The surface that this binder covered ran from a helix, across neighbouring loops, to the edge of a β-sheet rich in hydrophobic side chains. It belonged to our target, a phosphoesterase from the FCB group.

Here is the target sequence: MLIGVISDTHGLLDQKVEERFAGVDLILHGGDVGGRDILERLSGSAPVCAVRGNVDAGDRECSSLPESLLITVGGAHIYMTHIFTPCRDGIVGDDAHGARVVVFGHSHQQYLEDYDDVLYFNPASAGRKRFANPRSVGIMEVADGAVKARFLSLE

And here is the 90-residue minibinder we started from: MRIYEQQEVIIRAAEGAEVEKVDIDLKNKIIILELRVPKTKESLENLEEMIRAFEALGAEVELVEDREDYLILRVIVDEEKMEKALEEQQ

This is the structural model for those sequences.
């Protein structure tokens, strides 16, 4: 199973995203969507699961998105929430809820680390470029509970 | 294509409770919520209406825990039944 991972679009869906997500079976949006039209356009590529981010709480239809999701797919549990602090190296982080993968956003920074059998994955921002932060999406492959992930640049 | 819209409908129906967990089983097309309902006069007065709203969506509502200060409800939503229920409201 091939999963597209995108976050922090902030009302802009880069034209390259459709190409990057060609052939994915599912799209996960880690929050800060910036408008329902983003979800509608992504749905043309694959089914979309999304969580609410900081900017989605206002007067947009996205305010009705859940704060977090636990998704069971490909024999793996995926926990998705917008703001997340990984639990690593003696740092007390947020609860991963028994998931194999945590998908998150918010920081606009790429994060991909596997600690104690939990893969922490932030695909960075797919929105407008801000400072030196890379613009990217993610691809995640899930089979029989095994998970692999990588970034796909939007530059 | 319609999963995020289903999530929105379900979260709106849960107004008046704290959503503790949302589990999505894509294979079986089932969404499971665990809701925490405080034992306050307001929340309990709204509880019957909330249950009827979920049942109108074709959902099953189950009491899982009855604690001194709150209830835990499990709501099981079959995506196909919910879509039928929404179409019939037209």
């Amino acid at each position: 199973m091939l999963i597209g991972v995108i976050s922090d679009t902030h009302g802009l869906l880069d034209q390259k995203v459709e190409e990057r997500f060609a052939g994915v079976d599912l799209i996960l949006h880690g929050g800060d969507v910036g408008g329902r039209d983003i979800l509608e356009r992504l749905s043309g590529s694959a089914p979309v699961c999304a969580v609410r981010g900081n900017v989605d709480a206002g007067d947009r239809e996205c305010s009705s998105l859940p704060e977090s999701l636990l998704i069971t797919v490909g024999g793996a549990h995926i926990y998705m929430t917008h703001i997340f602090t990984p639990c690593r190296d003696g740092i007390v982080g947020d609860d991963a809820h028994g998931a194999r993968v945590v998908v998150f956003g918010h920081s606009h920074q790429q994060y991909l680390e596997d600690y104690d059998d939990v893969l922490y994955f932030n695909p960075a921002s797919a929105g407008r470029k801000r400072f030196a932060n890379p613009r990217s999406v993610g691809i995640m492959e899930v089979a029989d509970g095994a998970v692999k992930a990588r970034f796909l640049s939007l530059e | 294509m319609r999963i995020y819209e289903q999530q929105e409908v379900i979260i709106r129906a849960a107004e008046g409770a704290e959503v503790e967990k949302v589990d999505i089983d894509l294979k079986n097309k089932i969404i499971i919520l665990e809701l925490r309902v405080p034992k306050t006069k307001e929340s309990l007065e709204n509880l019957e209406e909330m249950i009827r709203a979920f049942e109108a969506l074709g959902a099953e509502v189950e009491l899982v825990e009855d604690r001194e200060d709150y209830l835990i409800l499990r709501v099981i939503v079959d995506e196909e039944k919910m879509e039928k229920a929404l179409e019939e409201q037209q």

Every structure and binding effect was predicted by computer, and none was measured.

At the outset, the binder's first helix rested against target R36, L39 and P47, while its first strand paired with the backbone of target L70 and T72. Each step mutated the best design so far, which I'll call the baseline.

## Step 1: Y4F and K21V

Predicted affinity with Y4F and K21V was compromised. Binder Y4, in the helix, had lain against target R36 and L39, and binder K21, in the strand, against target L70. The mutations removed a hydroxyl and a charge, but the variant could not be placed reliably, so contacts offered no explanation. We kept the starting design.

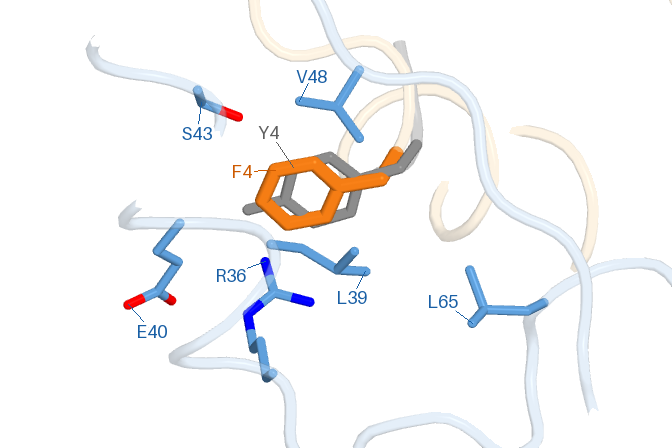
Binder Y4F is shown near target R36 and L39, with the old side chain gray, the new one orange and target residues blue. Throughout, dashed lines are the polar contacts of just the one model drawn; the text counts only contacts that most of the models share.

## Step 2: I3L, Y4F and I24L

Our model suggested that I3L, Y4F and I24L together enhanced recognition of the target. Binder L3 reached beyond target P47 to V48 and C49. Binder F4 kept the tyrosine's partners, added target E40 and made a backbone hydrogen bond with target V48. In the strand, residue 24 shifted from target L69 to L26 and I71, keeping its backbone bond to T72 but losing that to L70.

Broader hydrophobic packing probably helped, though no mutation could be credited alone. All three entered the baseline.

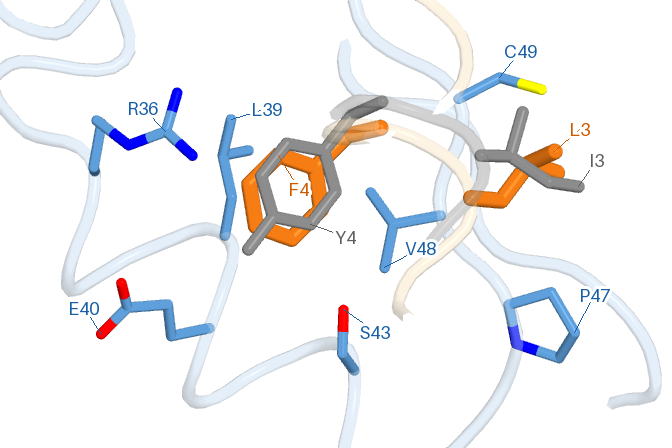
Binder Y4F and I3L appear beside target R36, L39, P47, V48 and C49.

## Step 3: E5R, Q7Y and L24V

The combination of E5R, Q7Y and L24V was predicted to hurt binding. Binder E5 had formed a salt bridge with target R36, binder Q7 had hydrogen-bonded to the backbone of target A50, and binder L24 had touched target L26 and I71. Charge reversal, added bulk or shorter reach could each have mattered, but no dependable structure emerged. The baseline stood.

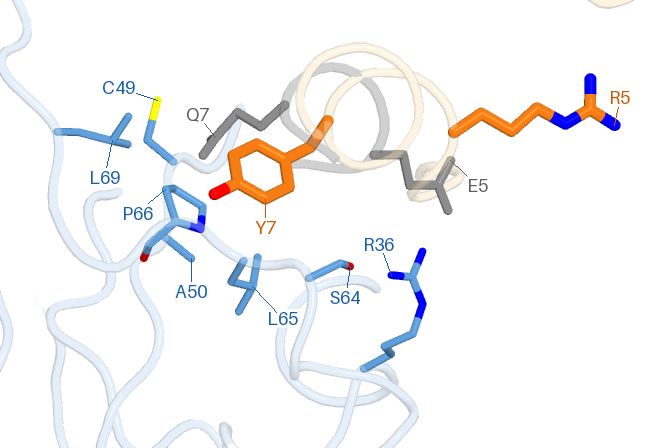
Binder Q7Y and E5R are overlaid on the earlier pose, near target R36, C49 and A50.

## Step 4: L3W, F4Y and L24R

Modelled with the target, the L3W, F4Y and L24R variant was seemingly a much weaker binder, and it was dropped. Its position on the target was uncertain. Tryptophan may have crowded target P47 to C49, where leucine had fitted, and arginine would have brought charge to hydrophobic target L26 and I71.

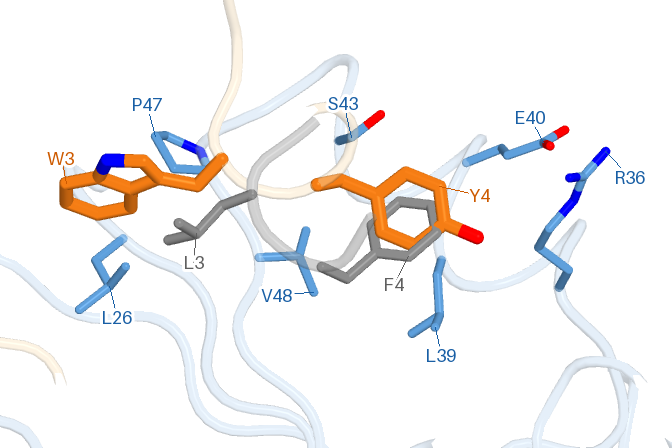
Binder F4Y and L3W are drawn with target R36, L39, P47 and V48.

## Step 5: V22T

With V22T, computed target engagement improved greatly over the baseline. Like valine, this strand threonine made backbone hydrogen bonds with target L70 and T72, but it also leaned on I71. Binder L24 gained target V73, while binder F4 lost target E40 and binder Q7 lost its bond to target A50.

Threonine keeps valine's strand-friendly branching while swapping a methyl for a hydroxyl, which perhaps let the strand settle better. T22 was carried forward.

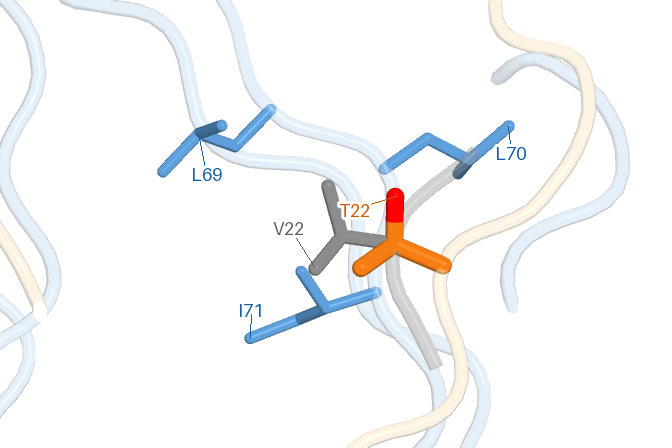
Binder V22T is shown beside target L69, L70 and I71.

## Step 6: I11F

For I11F, predicted binding was essentially unchanged. In the helix, isoleucine had rested on target P66, and the larger ring reached L69 as well. Binder F4 also regained target E40. The extra contact brought no evident benefit, so I11 stayed.

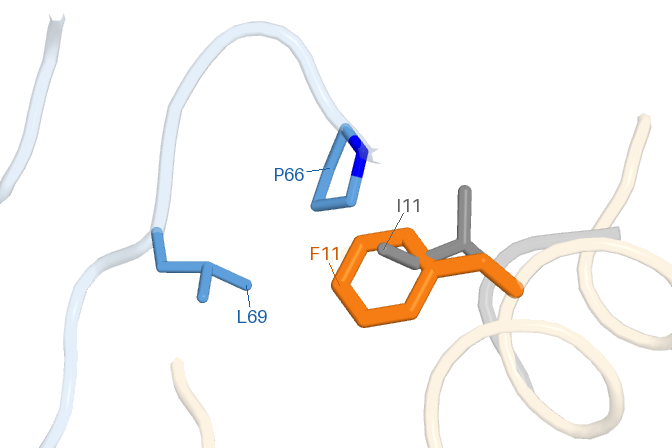
Binder I11F appears with target P66 and L69.

## Step 7: V9I, R12K and T22I

Expected affinity fell with V9I, R12K and T22I. In the helix, residue 9 had no lasting contact either way, and residue 12 still only grazed target S64. In the strand, I22 moved from target I71 to L69 and lost its backbone bond to T72. Binder D23 and L24 gained contacts, but binder E8 lost its hydrogen bond to target S64. The strand mutation seemed the likeliest cause, although it was not isolated. We kept none.

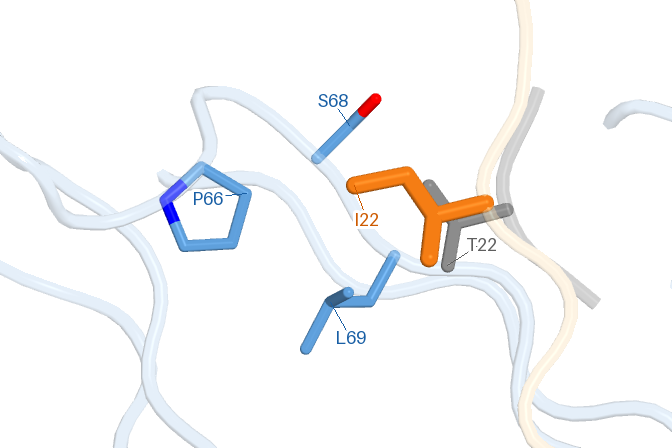
Binder T22I is shown near target P66, S68 and L69, with the old binder overlaid on the new pose.

## Step 8: E8D, E20R and L26Y

Our model suggested that E8D, E20R and L26Y severely hindered recognition. Binder E8 had made a salt bridge with target R36 and a hydrogen bond with S64, which a shorter aspartate might struggle to reach. Binder E20 had only brushed target L70, while the binder's loop residue L26 had nestled against target L26 and V73. Without a trustworthy pose, the cause remained open, and the baseline held.

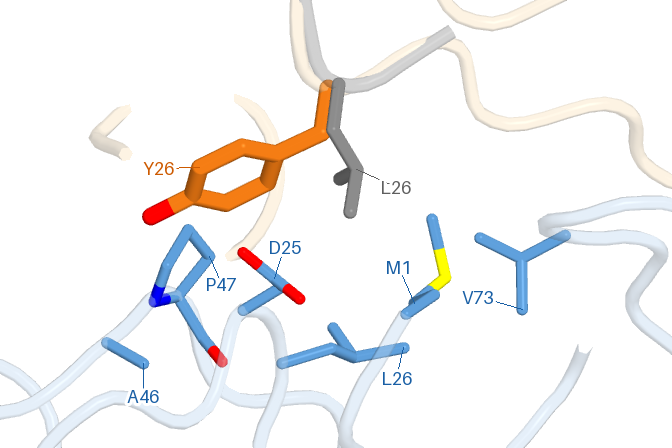
Binder L26Y is overlaid on the earlier pose, near target M1, D25, L26 and V73.

## Step 9: Q7W

The Q7W mutation was predicted to hurt binding badly. Both side chains touched target L69, and the only contact lost was between neighbouring binder E8 and target L65. That hardly explained so large a drop, though the bulky ring may have unsettled the helix. Q7 remained.

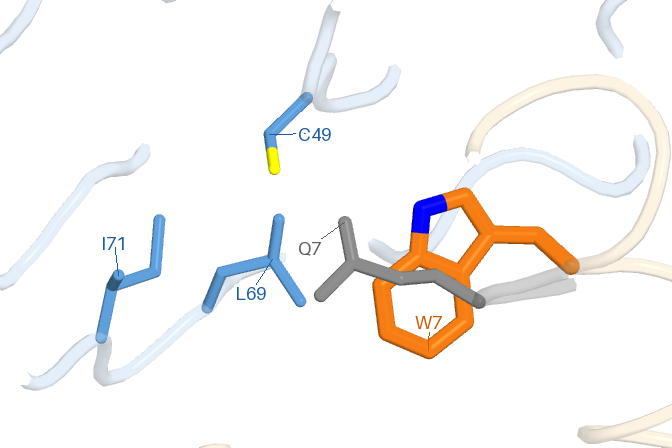
Binder Q7W is drawn among target C49, L69 and I71.

## Step 10: R2N and T22I

The R2N and T22I variant, modelled in the complex, appeared to bind more weakly. Just before the helix, binder R2 had spanned target E40 and S43, whereas the shorter asparagine met only S43. Binder I22 again traded target I71 for L69, this time keeping its backbone bonds, and binder K21 gained target L70. Either mutation could have been responsible, and neither was retained.

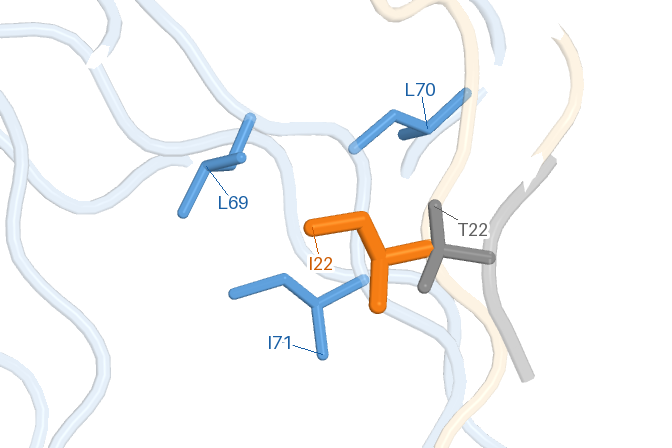
Binder T22I appears beside target L69, L70 and I71.

## Step 11: I11M

With I11M, modelled engagement was comparable to the baseline. Flexible methionine only skimmed target P66 and S68, where isoleucine had sat against P66. Since neither more nor less contact had mattered, this position probably contributed little. We kept isoleucine.

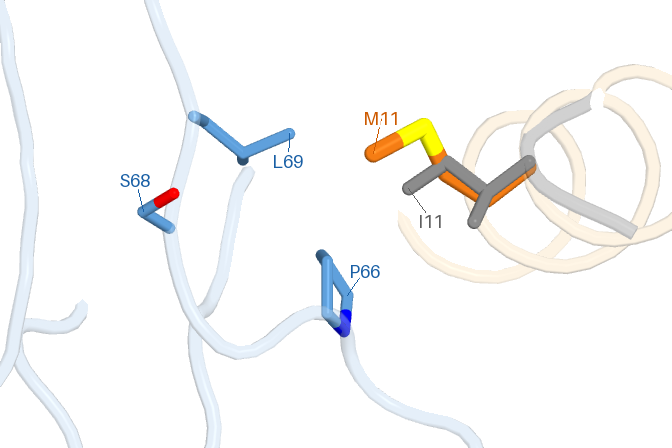
Binder I11M is shown with target P66, S68 and L69.

## Step 12: E5K, E8I and R12M

For E5K, E8I and R12M, the prediction was greatly weakened binding. Binder K5 turned repulsion from target E40 into a salt bridge, but lay near positively charged target R36. Binder I8 still touched target S64 and L65, yet lost the salt bridge to R36 and the hydrogen bond to S64. Binder M12 had no stable partner, and binder R2 lost its packing. Despite some new contacts elsewhere, removing E8's polar interactions was plausibly costly. The set was discarded.

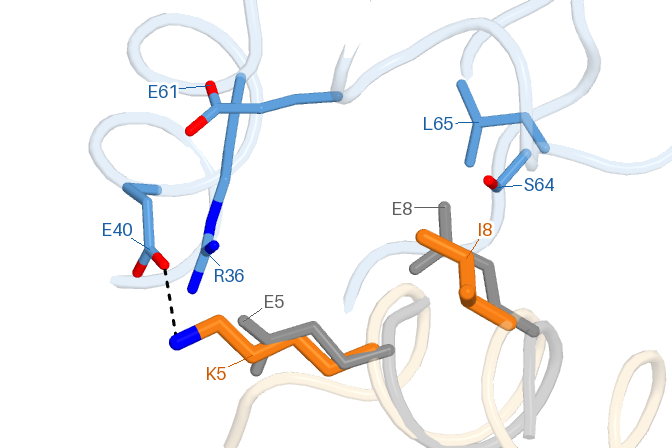
Binder E8I and E5K are drawn near target R36, E40, S64 and L65.

## Step 13: L3I

Predicted affinity with L3I was heavily compromised. This helix residue still met target P47, V48 and C49, while binder L24 lost target V73. Branching closer to the backbone may have shifted the binder, but the local contacts did not explain the loss. Leucine stayed.

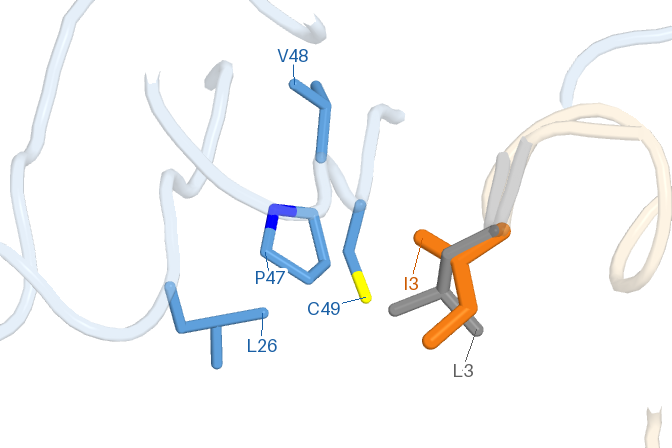
Binder L3I appears with target L26, P47, V48 and C49.

## Step 14: T22L

Our model suggested that T22L strongly hindered recognition. Leucine preserved the backbone bonds and the contact with target I71. Farther away, however, binder R2 lost target E40, and binder L3 lost target V48 and C49. A larger side chain on the strand may therefore have displaced the helix. We kept threonine.

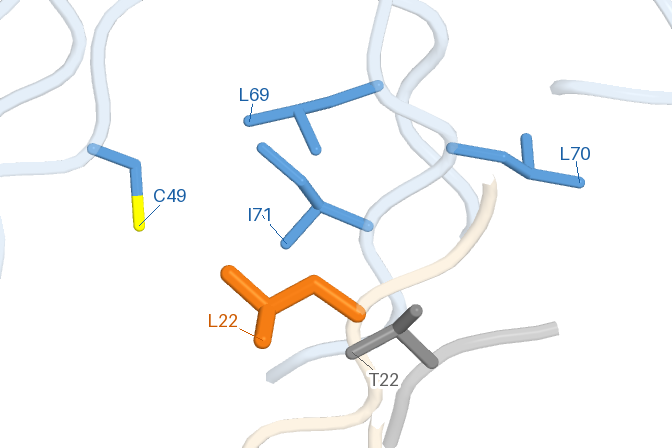
Binder T22L is shown near target C49, L69, L70 and I71.

## Step 15: Q6K and K21V

Together, Q6K and K21V were predicted to help binding greatly. Helix residue 6 made no persistent contact before or after. Binder K21 had merely grazed target L70, but valine, which favors strands, lay against target I71 and took over the backbone bonds to L70 and T72 from binder T22. Binder E20 gained packing against target L70 and a hydrogen bond to H77.

This looked like a shift in strand pairing. Still, K21V was never tested alone, and it had accompanied a loss in step 1, so context probably mattered. Both mutations were kept.

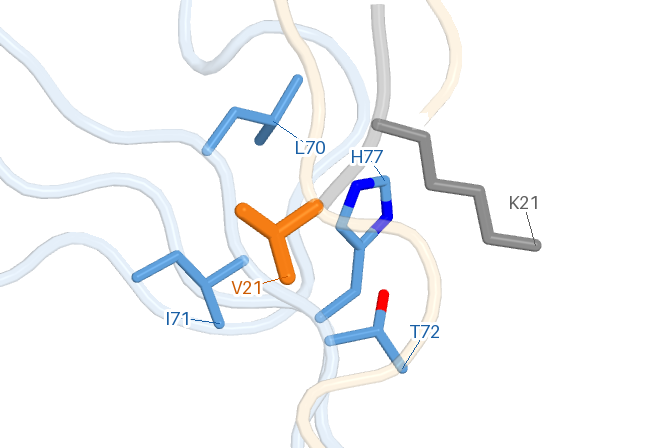
Binder K21V is drawn beside target L70, I71, T72 and H77.

## The design and its lessons

The best design carried I3L, Y4F, Q6K, K21V, V22T and I24L. Its interface was modelled with confidence, and it was predicted to bind far better than the start.

Here is its sequence: MRLFEKQEVIIRAAEGAEVEVTDLDLKNKIIILELRVPKTKESLENLEEMIRAFEALGAEVELVEDREDYLILRVIVDEEKMEKALEEQQ

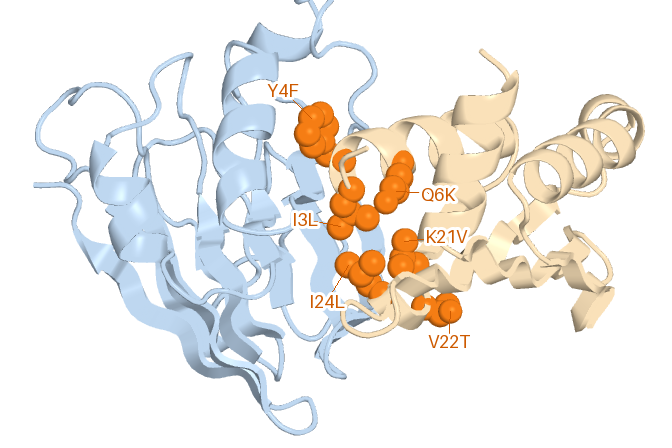
The final complex shows the target in pale blue and the binder in pale orange, with side chains that differ from the start as orange spheres.

So what did this target want? Along the binder's helix, the predictions favored leucine at 3 against target P47 to C49, phenylalanine at 4 against target R36 and L39, glutamine at 7, and glutamate at 8 to engage target R36 and S64. Position 11 tolerated both hydrophobic replacements tried.

Along the strand, they favored backbone pairing with target L70 and T72, with valine at binder 21, threonine at 22, and glutamate at 20 reaching target H77. Leucines at binder 24 and 26 covered the hydrophobic patch around target L26 and V73.

The clearest things to avoid in the binder were isoleucine at 3, tryptophan at 7 and larger aliphatic side chains at 22. Less certainly, because those mutations came in groups, the predictions also disfavored shortening or neutralizing E8 and placing a charge at 24.